# Nanobody contacts on a bacterial DinB family protein

The surface that the nanobody covered on this bacterial DinB family protein combined an exposed loop with neighboring helices, which carried both hydrophobic and acidic side chains. All structures here were computer models of the target with its binder, and every binding outcome was predicted from them rather than measured.

Target sequence: MPESTFVNGDAMKLSTENTVAQHFETTLLRLLEETFENVQGAFLDKGTSLLQTLASLSSEQASVPVSESGASIAGHVEHTRFYLAVLLDAAHGKLTGTIDWEQSWQVKTVTPEKWTALQAALRETYQQVLTLVKTEGNWEDEEHVGDTMAILAHTAYHLGAIRMALAVVR

Starting nanobody (VHH): QVQLVETGGGLVQPGGSLKLSCAASGSSLSLYYTGWYRQAPGKQRELVATMQRGGSTNSEDSVKGRFTISRDNAKNTVYLQMNSLKPEDTAVYYCNAFDPRYPSLDYWGQGTQVTVSS

The predicted pose of the binder on its target:
């Protein structure tokens, strides 16, 4: 009787009609979660996701110049957030012209209050990416596949840079 | 590497029309956001019209209803049809193609002069 209200055929039909897209989305979501939030063991050690890494840093540590260009960890975080926001704008038809990538690097130092706000802004933007993937993703569309893969790769790159910088700031 | 070459500029009287062309080589323009910008002497470059990869277009308020961006994928060319031209439209017009996923993929043409004068 409960099975008559849930059509197993529809679930199976959806699975067989687009298995590659389903595998892509499931894998993408797992890697995004690992990169930003909760380590799954695919490529990160326990406790080394982006948000976990940032939560362990003071605003003073996040403000130390750590590269030849003078970028700080806080600068990398804002640049990462900015990149996500640009691609979210693109996905929602709000991107109207070329992007001033120099603007993404304007954060140099942060107060404790600004550091907290920046981490919250990153988390909010990440949640918007998750919502986009879950509710709007079309995995036969090159733009959707490419944009979400670019988000994952770009974030993982900057996480790597940030984690190397820990040797300097701790 | 994408190369962009603008043509079709020139001298035109107020109220006249011009059609600018931007021919691309090195990659298909359908893979990029494309647009037209202009820069008048002593002023900052400003956006005129854009087209998303999927073909959706937008124009700035100052030219809306007078300028239309379009693309011919077979010729790998983006156009700017300019009608009801005014002296304040006088500028160098630049074609641009970019991909928001890749900051380094932001290409500009050399520009073409449009002069609206009686």
């Amino acid at each position: 009787m409960p099975e008559s209200t849930f059509v197993n055929g529809d679930a199976m039909k959806l699975s067989t009609e687009n298995t590659v897209a389903q595998h892509f989305e499931t894998t993408l979501l797992r890697l995004l979660e690992e990169t930003f939030e909760n380590v799954q063991g695919a490529f990160l050690d326990k406790g080394t996701s982006l948000l976990q890494t940032l939560a362990s840093l003071s605003s003073e540590q996040a403000s130390v110049p750590v590269s030849e260009s003078g970028a700080s960890i806080a600068g990398h975080v804002e640049h990462t957030r900015f990149y996500l926001a640009v691609l979210l704008d693109a996905a929602h038809g709000k991107l109207t012209g070329t992007i001033d990538w120099e603007q993404s690097w304007q954060v140099k130092t942060v107060t404790p209050e600004k550091w907290t706000a920046l981490q919250a802004a990153l988390r909010e933007t990440y949640q918007q990416v998750l919502t986009l993937v879950k509710t709007e993703g079309n995995w036969e569309d090159e733009e959707h596949v490419g944009d979400t893969m670019a988000i994952l790769a770009h974030t993982a790159y900057h996480l790597g840079a940030i984690r190397m910088a820990l040797a300097v700031v701790r | 590497q994408v190369q962009l070459v603008e043509t079709g500029g020139g001298l035109v009287q107020p109220g006249g029309s011009l059609k600018l062309s931007c021919a691309a080589s090195g990659s298909s323009l359908s893979l990029y956001y494309t647009g037209w910008y202009r820069q008048a002497p002593g002023k900052q470059r400003e956006l005129v019209a854009t087209m998303q990869r999927g073909g959706s277009t937008n124009s700035e308020d100052s030219v809306k209803g007078r300028f239309t961006i379009s693309r011919d994928n077979a010729k790998n060319t983006v156009y700017l049809q300019m009608n009801s031209l005014k002296p304040e439209d006088t500028a160098v017009y630049y074609c641009n193609a970019f991909d928001p996923r890749y900051p380094s993929l932001d290409y500009w043409g050399q520009g073409t002069q449009v002069t609206v004068s009686s």

Numbering is sequential along each chain and follows no antibody scheme. Each step applied a set of changes to the template, meaning the best design up to that point.

## CDR2 and CDR3 against the helices

Step 1 applied Q52S+R53H+R101F to the starting design, and the result was predicted to bind far more weakly. In the binder's CDR2, Arg53 had formed salt bridges with target Glu143 and Asp147, while Gln52 only grazed the surface. Arg101 in CDR3 had paired with target Glu142 and Asp147 and lain against Leu87, Gly146 and Ala150. The variant could not be placed reliably, but removing both positive charges from an acidic patch was a plausible cause.

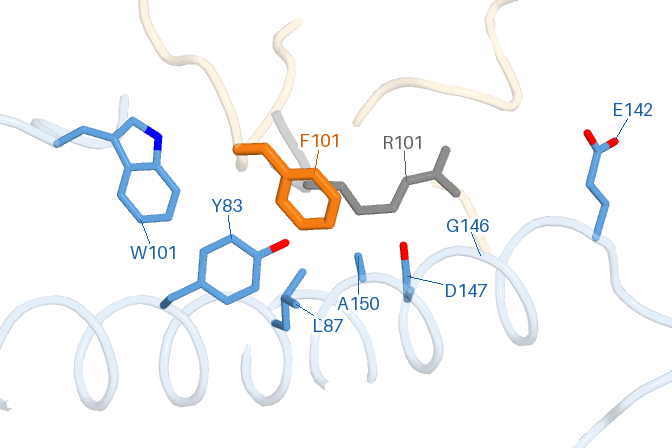
R101F near target Tyr83, Glu142 and Asp147, with the old side chain in gray, the new one in orange and target residues in blue. These views use one predicted model apiece and draw its polar contacts as dashes; the text follows the consensus of the predictions, so the two can differ.

Step 2, Q52G+P100I+D106N, was computed to be unfavorable. In CDR3, Pro100 had rested on target Leu87 and Leu95, whereas isoleucine met Val86, Leu87 and Ile99. Binder Arg101 left target Leu87 and gained a hydrogen bond to the Glu143 backbone. Binder positions 52 and 106 made little contact before or after. The branched isoleucine may have shifted CDR3, though glycine could also have loosened CDR2.

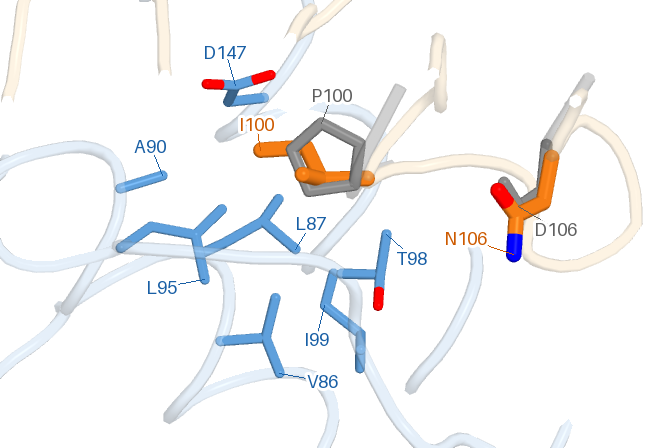
P100I+D106N with target Val86, Leu87, Leu95, Thr98 and Ile99.

With R101K+D106E in step 3, the design was about as likely to bind as the template, by the model. The binder's lysine kept the salt bridge to target Asp147 and the backbone hydrogen bond to Tyr83, but lost Glu142. Binder Glu106 settled against target Thr98, and binder Tyr33 and Gln52 gained hydrogen bonds to the target backbone. Another long, positive side chain thus seemed acceptable at position 101, at least in this combination. The starting design remained the template.

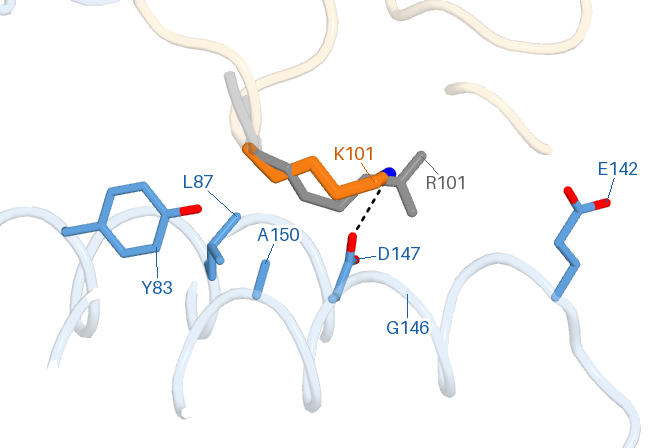
R101K among target Tyr83, Leu87, Glu142 and Asp147.

Step 4 introduced R53K+Y102N+P103E and was predicted to bind more tightly. Binder Lys53 lost the arginine's salt bridges, Asn102 made no lasting contact, and Glu103 lay on target Trp101 as proline had. Binder Arg101 gained a hydrogen bond to the target Glu143 backbone but left Leu87, and binder Thr50 lost its hold on target Thr96. These contacts did not explain the gain. All three changes went into the template.

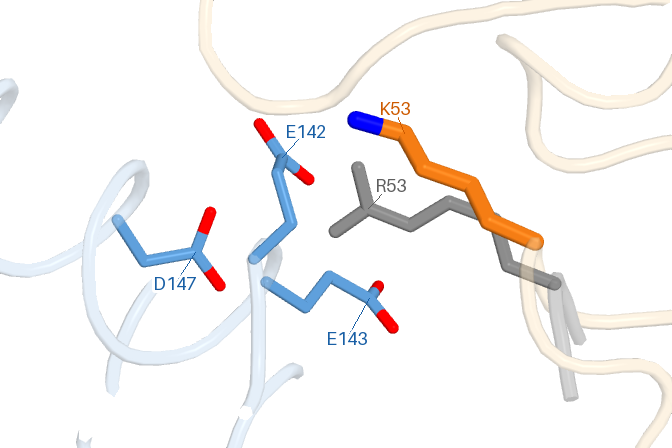
R53K beside target Glu142, Glu143 and Asp147.

## CDR1 and its neighbors at the edge of the acidic patch

Y33R+G54H, in step 5, was computed to be strongly unfavorable. In the template, CDR1 residue Tyr33 lay on target Leu95 and hydrogen-bonded to Glu143. Arginine instead reached target Ala90 and formed salt bridges with Glu143 and Asp147, while binder His54 also bonded to Glu143. At the target loop, however, binder Tyr37 lost its hydrogen bond to the Thr98 backbone, and binder Phe98 came off target Gly97 and Thr98. The new charge pairs may have come at the expense of a more valuable hold on the loop.

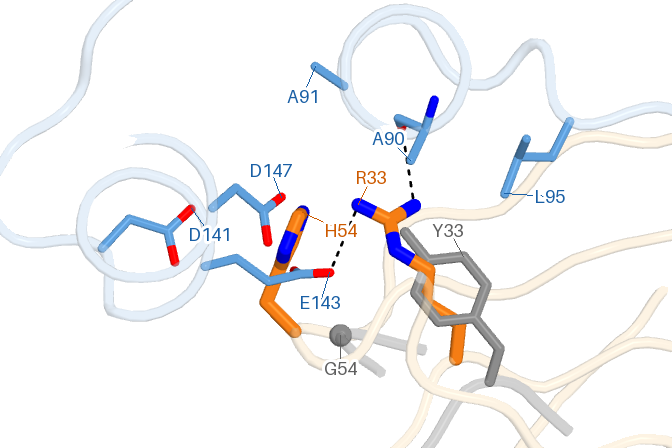
Y33R+G54H with target Ala90, Leu95, Glu143 and Asp147.

In step 6, Y33N+F98T+R101K made the nanobody much less likely to bind, by the model, and no dependable complex emerged. Binder Phe98 had covered target Leu95, Gly97, Thr98 and Ile99, with binder Tyr33 also on Leu95. Since lysine at binder position 101 had been tolerated in step 3, replacing both aromatic rings with small polar groups was the likelier cause.

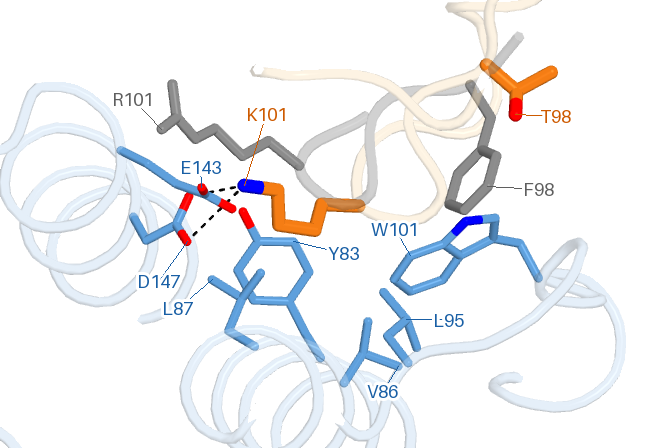
R101K+F98T near target Tyr83, Leu87, Leu95 and Asp147.

Step 7 combined Y33H+R101K+E103V, for which much weaker binding was predicted. The nanobody adopted a different pose, with its Lys101 paired to target Glu124 and its Val103 against target Lys114, Ala117 and Leu118. Binder His33 found no stable partner. The move probably reflected a poorer fit at the original site.

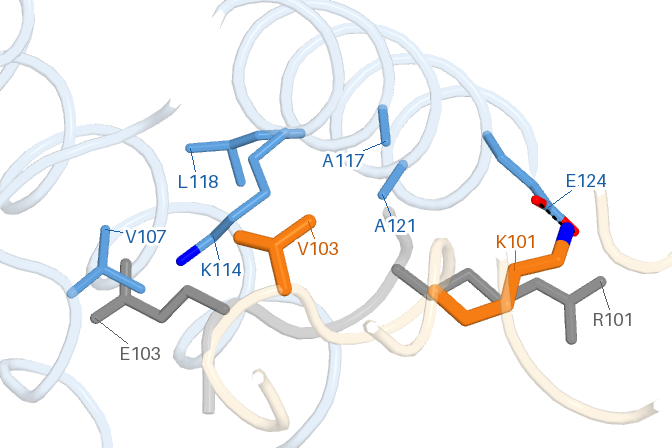
R101K+E103V with target Lys114, Ala117, Leu118 and Glu124, the old binder overlaid on the variant's pose.

## CDR2 and CDR3 along the target loop and acidic patch

The changes of step 8, T50E+Q52S+N58T, were computed to be favorable. All lay in CDR2. Binder Thr50 had only brushed the target loop, whereas the longer glutamate lay against Thr96 and hydrogen-bonded to the Gly97 backbone. Binder Ser52 had no lasting contact, and Thr58 just reached target Thr96. Elsewhere, binder Glu103 gained hydrogen bonds to target His79 and His154. Better reach to the exposed loop backbone may have helped, though no change was tested alone. This design became the template.

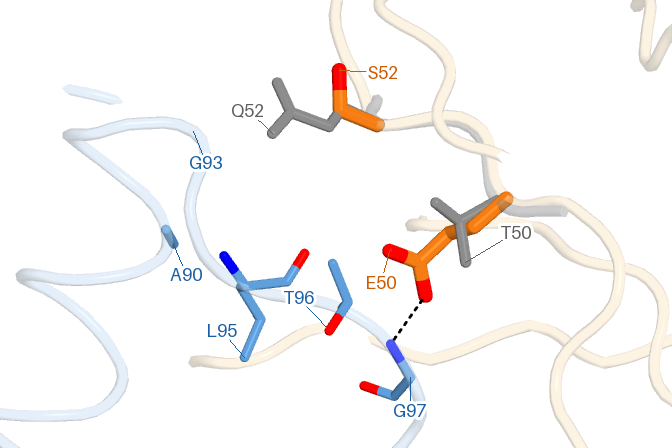
T50E+Q52S beside target Gly93, Leu95, Thr96 and Gly97.

Step 9, E50D+F98Y+R101Y, was far less likely to bind, by the model, and gave no trustworthy pose. It shortened the binder side chain that reached target Gly97, added a hydroxyl to the ring covering the loop, and removed the charge that paired with target Glu142 and Asp147. Any of these could have contributed.

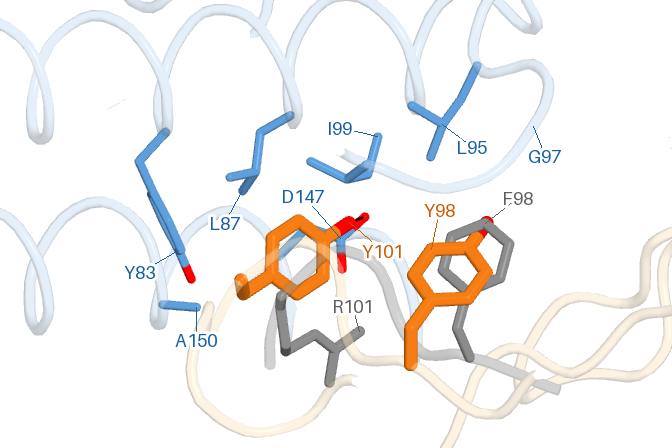
R101Y+F98Y with target Tyr83, Leu95, Gly97, Ile99 and Asp147.

For Y33A+T58L+R101H in step 10, binding was predicted to be much weaker. The complex was too uncertain to yield new contacts. Binder Thr58 had contributed little contact, but alanine removed the ring that lay on target Leu95. Histidine, shorter than arginine and mostly neutral, was also unlikely to maintain the salt bridges to target Glu142 and Asp147.

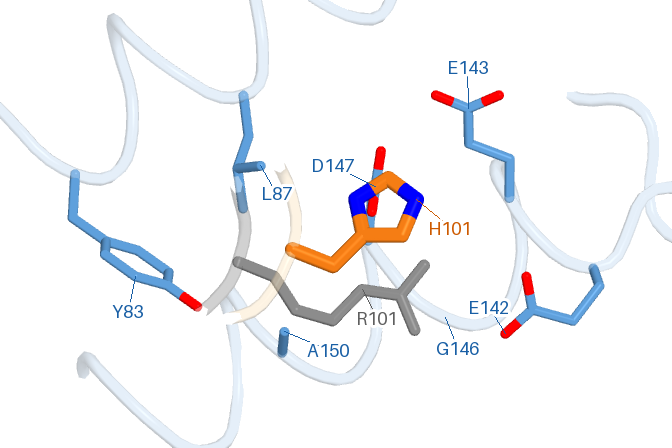
R101H overlaid on the template's pose, near target Tyr83, Glu142 and Asp147.

Step 11 made L31S+K53R, and the design was more likely to bind, by the model. Binder Lys53 had simply leaned on target Glu143, while the restored arginine formed salt bridges with both Glu143 and Asp147, as suits its broad guanidinium group. Binder Pro100 regained target Leu87 and binder Arg101 again bonded to the target Glu143 backbone, although binder Glu103 lost its histidine partners. Binder position 31 stayed clear of the target. The salt bridges were a reasonable explanation, but step 4 had improved while losing them, and a contribution from the serine could not be excluded. Both changes were carried forward.

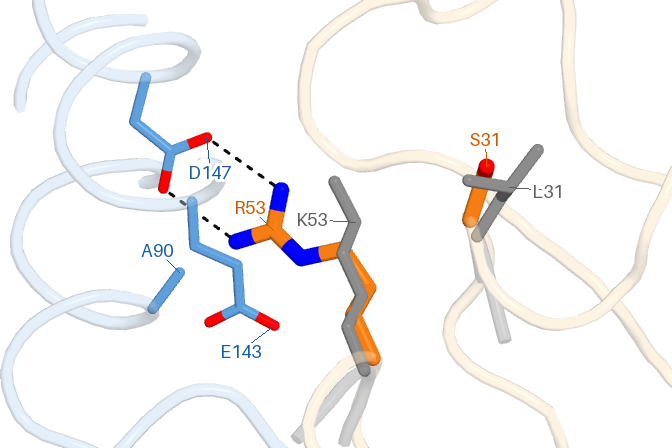
K53R+L31S with target Ala90, Glu143 and Asp147.

## CDR3 over the hydrophobic patch

N96F+P100N+E103M, in step 12, was computed to be highly unfavorable, with no reliable placement of the binder. Its Pro100 had sat on target Leu87 and Leu95, its Glu103 on target Trp101, and its Asn96 at the fringe of target Thr98. A polar asparagine probably suited the leucines poorly, though the other changes may have shared the blame.

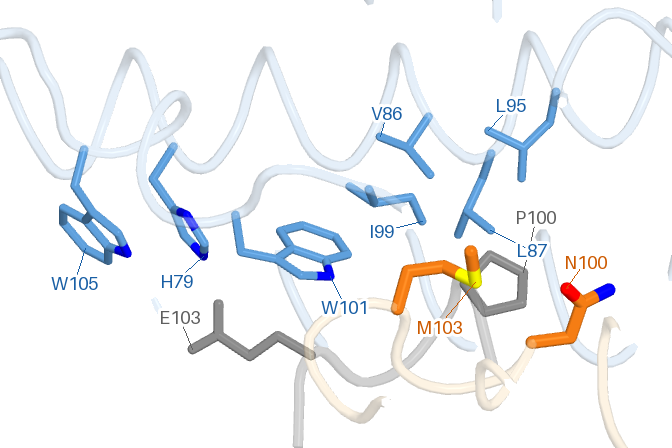
E103M+P100N overlaid on the template's pose, with target His79, Leu87, Leu95 and Trp101.

Step 13 tested R53K+P100W+E103M, which was predicted to bind far more weakly. Again the pose was uncertain. Tryptophan is hydrophobic but may have been too large for the proline's place against target Leu87 and Leu95. The variant also gave up binder Arg53 and shared E103M with the previous step, so the cause could not be narrowed down.

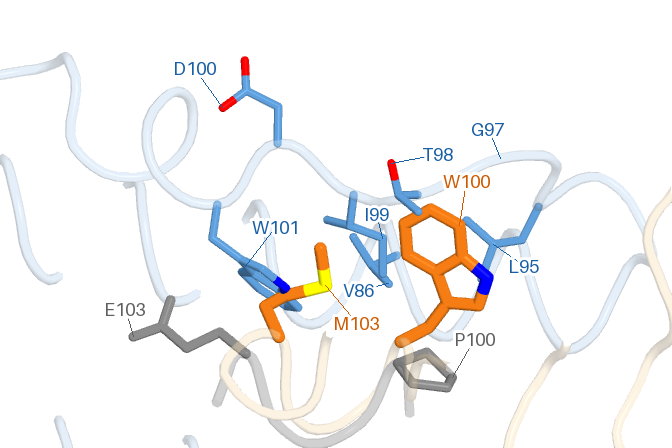
P100W+E103M overlaid on the template's pose, with target Val86, Leu95, Ile99 and Trp101.

By the model, S52D+F98Y+N102F in step 14 left the nanobody much less likely to bind. Binder Tyr98 kept the phenylalanine's contacts with target Gly97, Thr98 and Ile99 and added a hydrogen bond to the Gly97 backbone, but lost Leu95. Binder Asp52 had no firm partner, and Phe102 only skimmed target Trp101. Binder Arg101 lost target Gly146 and the Glu143 backbone while gaining Leu87, and binder Glu103 regained the target histidines. The hydroxyl may have displaced CDR3, and an added negative charge in CDR2 may have suited the acidic patch poorly.

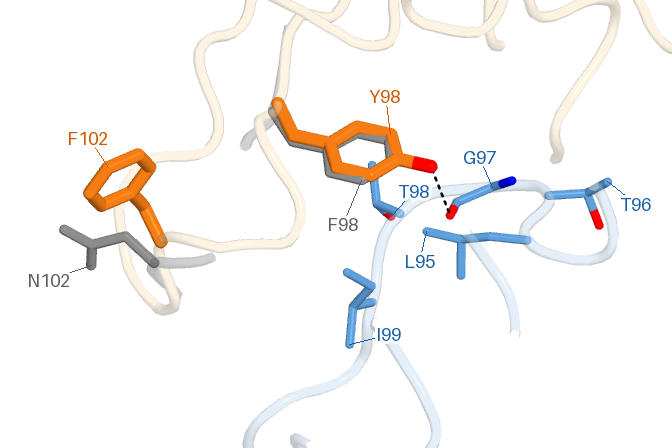
F98Y+N102F along the target loop from Leu95 to Ile99.

Step 15, Y33T+T58S+F98S, was computed to be very unfavorable and produced no credible pose. Each change shrank a binder side chain that had rested on the target loop: Tyr33 on Leu95, Thr58 on Thr96, and Phe98 across most of the stretch. As in step 6, small polar residues seemed unable to replace the two rings.

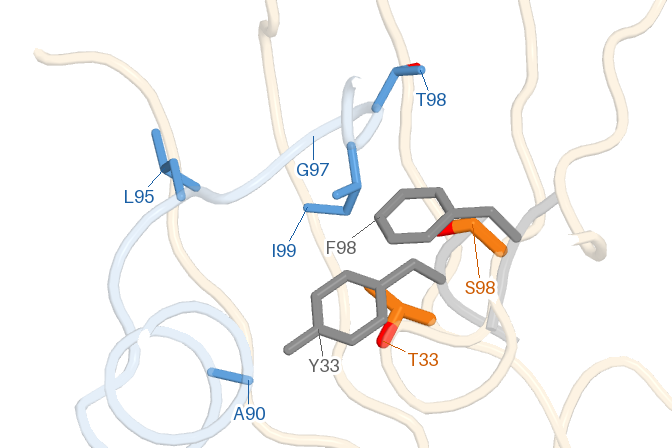
F98S+Y33T with target Ala90, Leu95, Gly97, Thr98 and Ile99.

## The loop contacts and the rim of the interface

The pair T34S+D99S in step 16 left predicted binding essentially unchanged. Neither binder position held a lasting contact with the target before or after, which was consistent with the neutral result. The template was kept as it was.

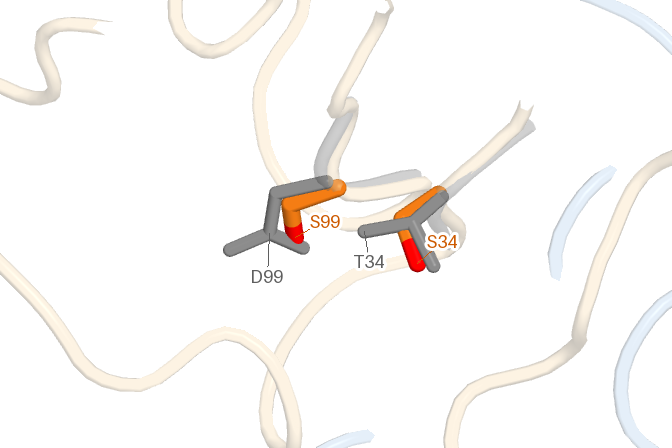
T34S+D99S, with no target residue near enough to be drawn.

In step 17, E50H+T58Y+P100M was predicted to bind much more weakly, and the model settled on no convincing complex. Binder Glu50 and Thr58 had both met target Thr96, where two rings may have been too bulky. Methionine kept binder position 100 hydrophobic but gave up proline's backbone constraint, as every other replacement there had done.

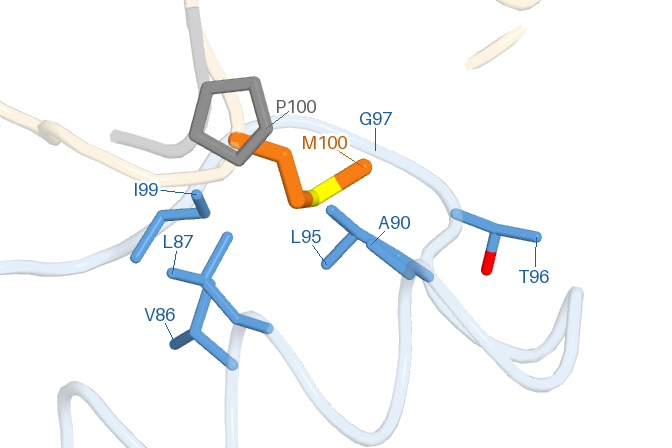
P100M overlaid on the template's pose, among target Val86, Leu87, Ala90 and Leu95.

Step 18 brought S31Y+E50T+E103P, computed to be strongly unfavorable. Two of these changes restored starting residues. Binder Thr50 still lay on target Thr96, but hydrogen-bonded to that residue's backbone in place of Gly97. Binder Pro103 stayed on target Trp101, and binder Tyr31 made no stable contact. Such small differences did not account for so large a drop, although its direction agreed with steps 4 and 8, where the glutamates had entered.

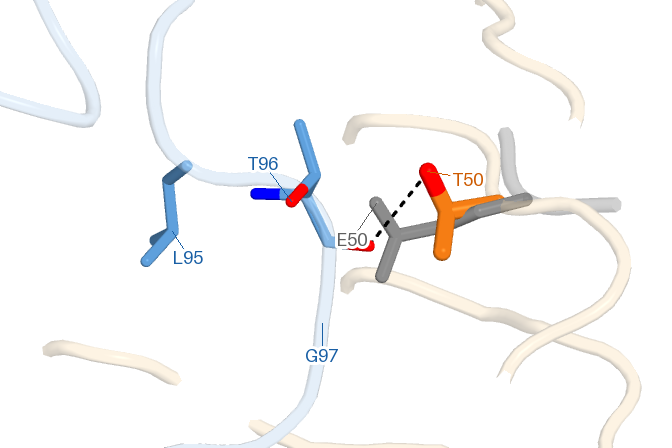
E50T beside target Leu95, Thr96 and Gly97.

## The whole interface

The best design was the template from step 11, which differed from the start by L31S+T50E+Q52S+N58T+Y102N+P103E. It was predicted to bind far more tightly than the starting nanobody, and its interface was modeled with confidence.

Final nanobody: QVQLVETGGGLVQPGGSLKLSCAASGSSLSSYYTGWYRQAPGKQRELVAEMSRGGSTTSEDSVKGRFTISRDNAKNTVYLQMNSLKPEDTAVYYCNAFDPRNESLDYWGQGTQVTVSS

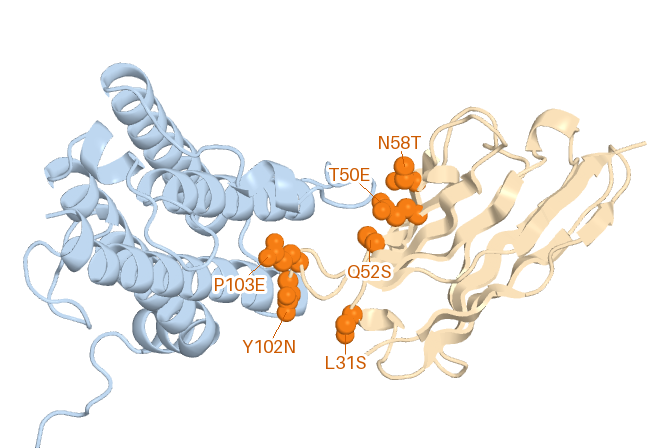
The whole final complex, with the target in pale blue, the binder in pale orange and side chains that differ from the start as orange spheres.

The predictions favored a binder that held the target's loop and acidic patch together, although changes always came in groups and each position's role remained an inference. Facing target Glu142, Glu143 and Asp147, they favored long, positive side chains: arginine at binder positions 53 and 101, with lysine tolerated in some combinations. Over target Leu87, Leu95 and Ile99, they favored the hydrophobic surface formed by binder Tyr33, Phe98 and the compact, rigid Pro100. Along the loop, binder Glu50 reached the target Gly97 backbone, binder Thr58 met target Thr96, and the unvaried framework residues Tyr37 and Trp108 held target Thr98. Glutamate at binder position 103 lay on target Trp101.

The predictions disfavored designs that put an aromatic ring at binder position 101, replaced Tyr33 or Pro100, or made Phe98 smaller or more polar. Extra salt bridges and hydrogen bonds did not rescue designs that gave up aromatic packing on the target loop.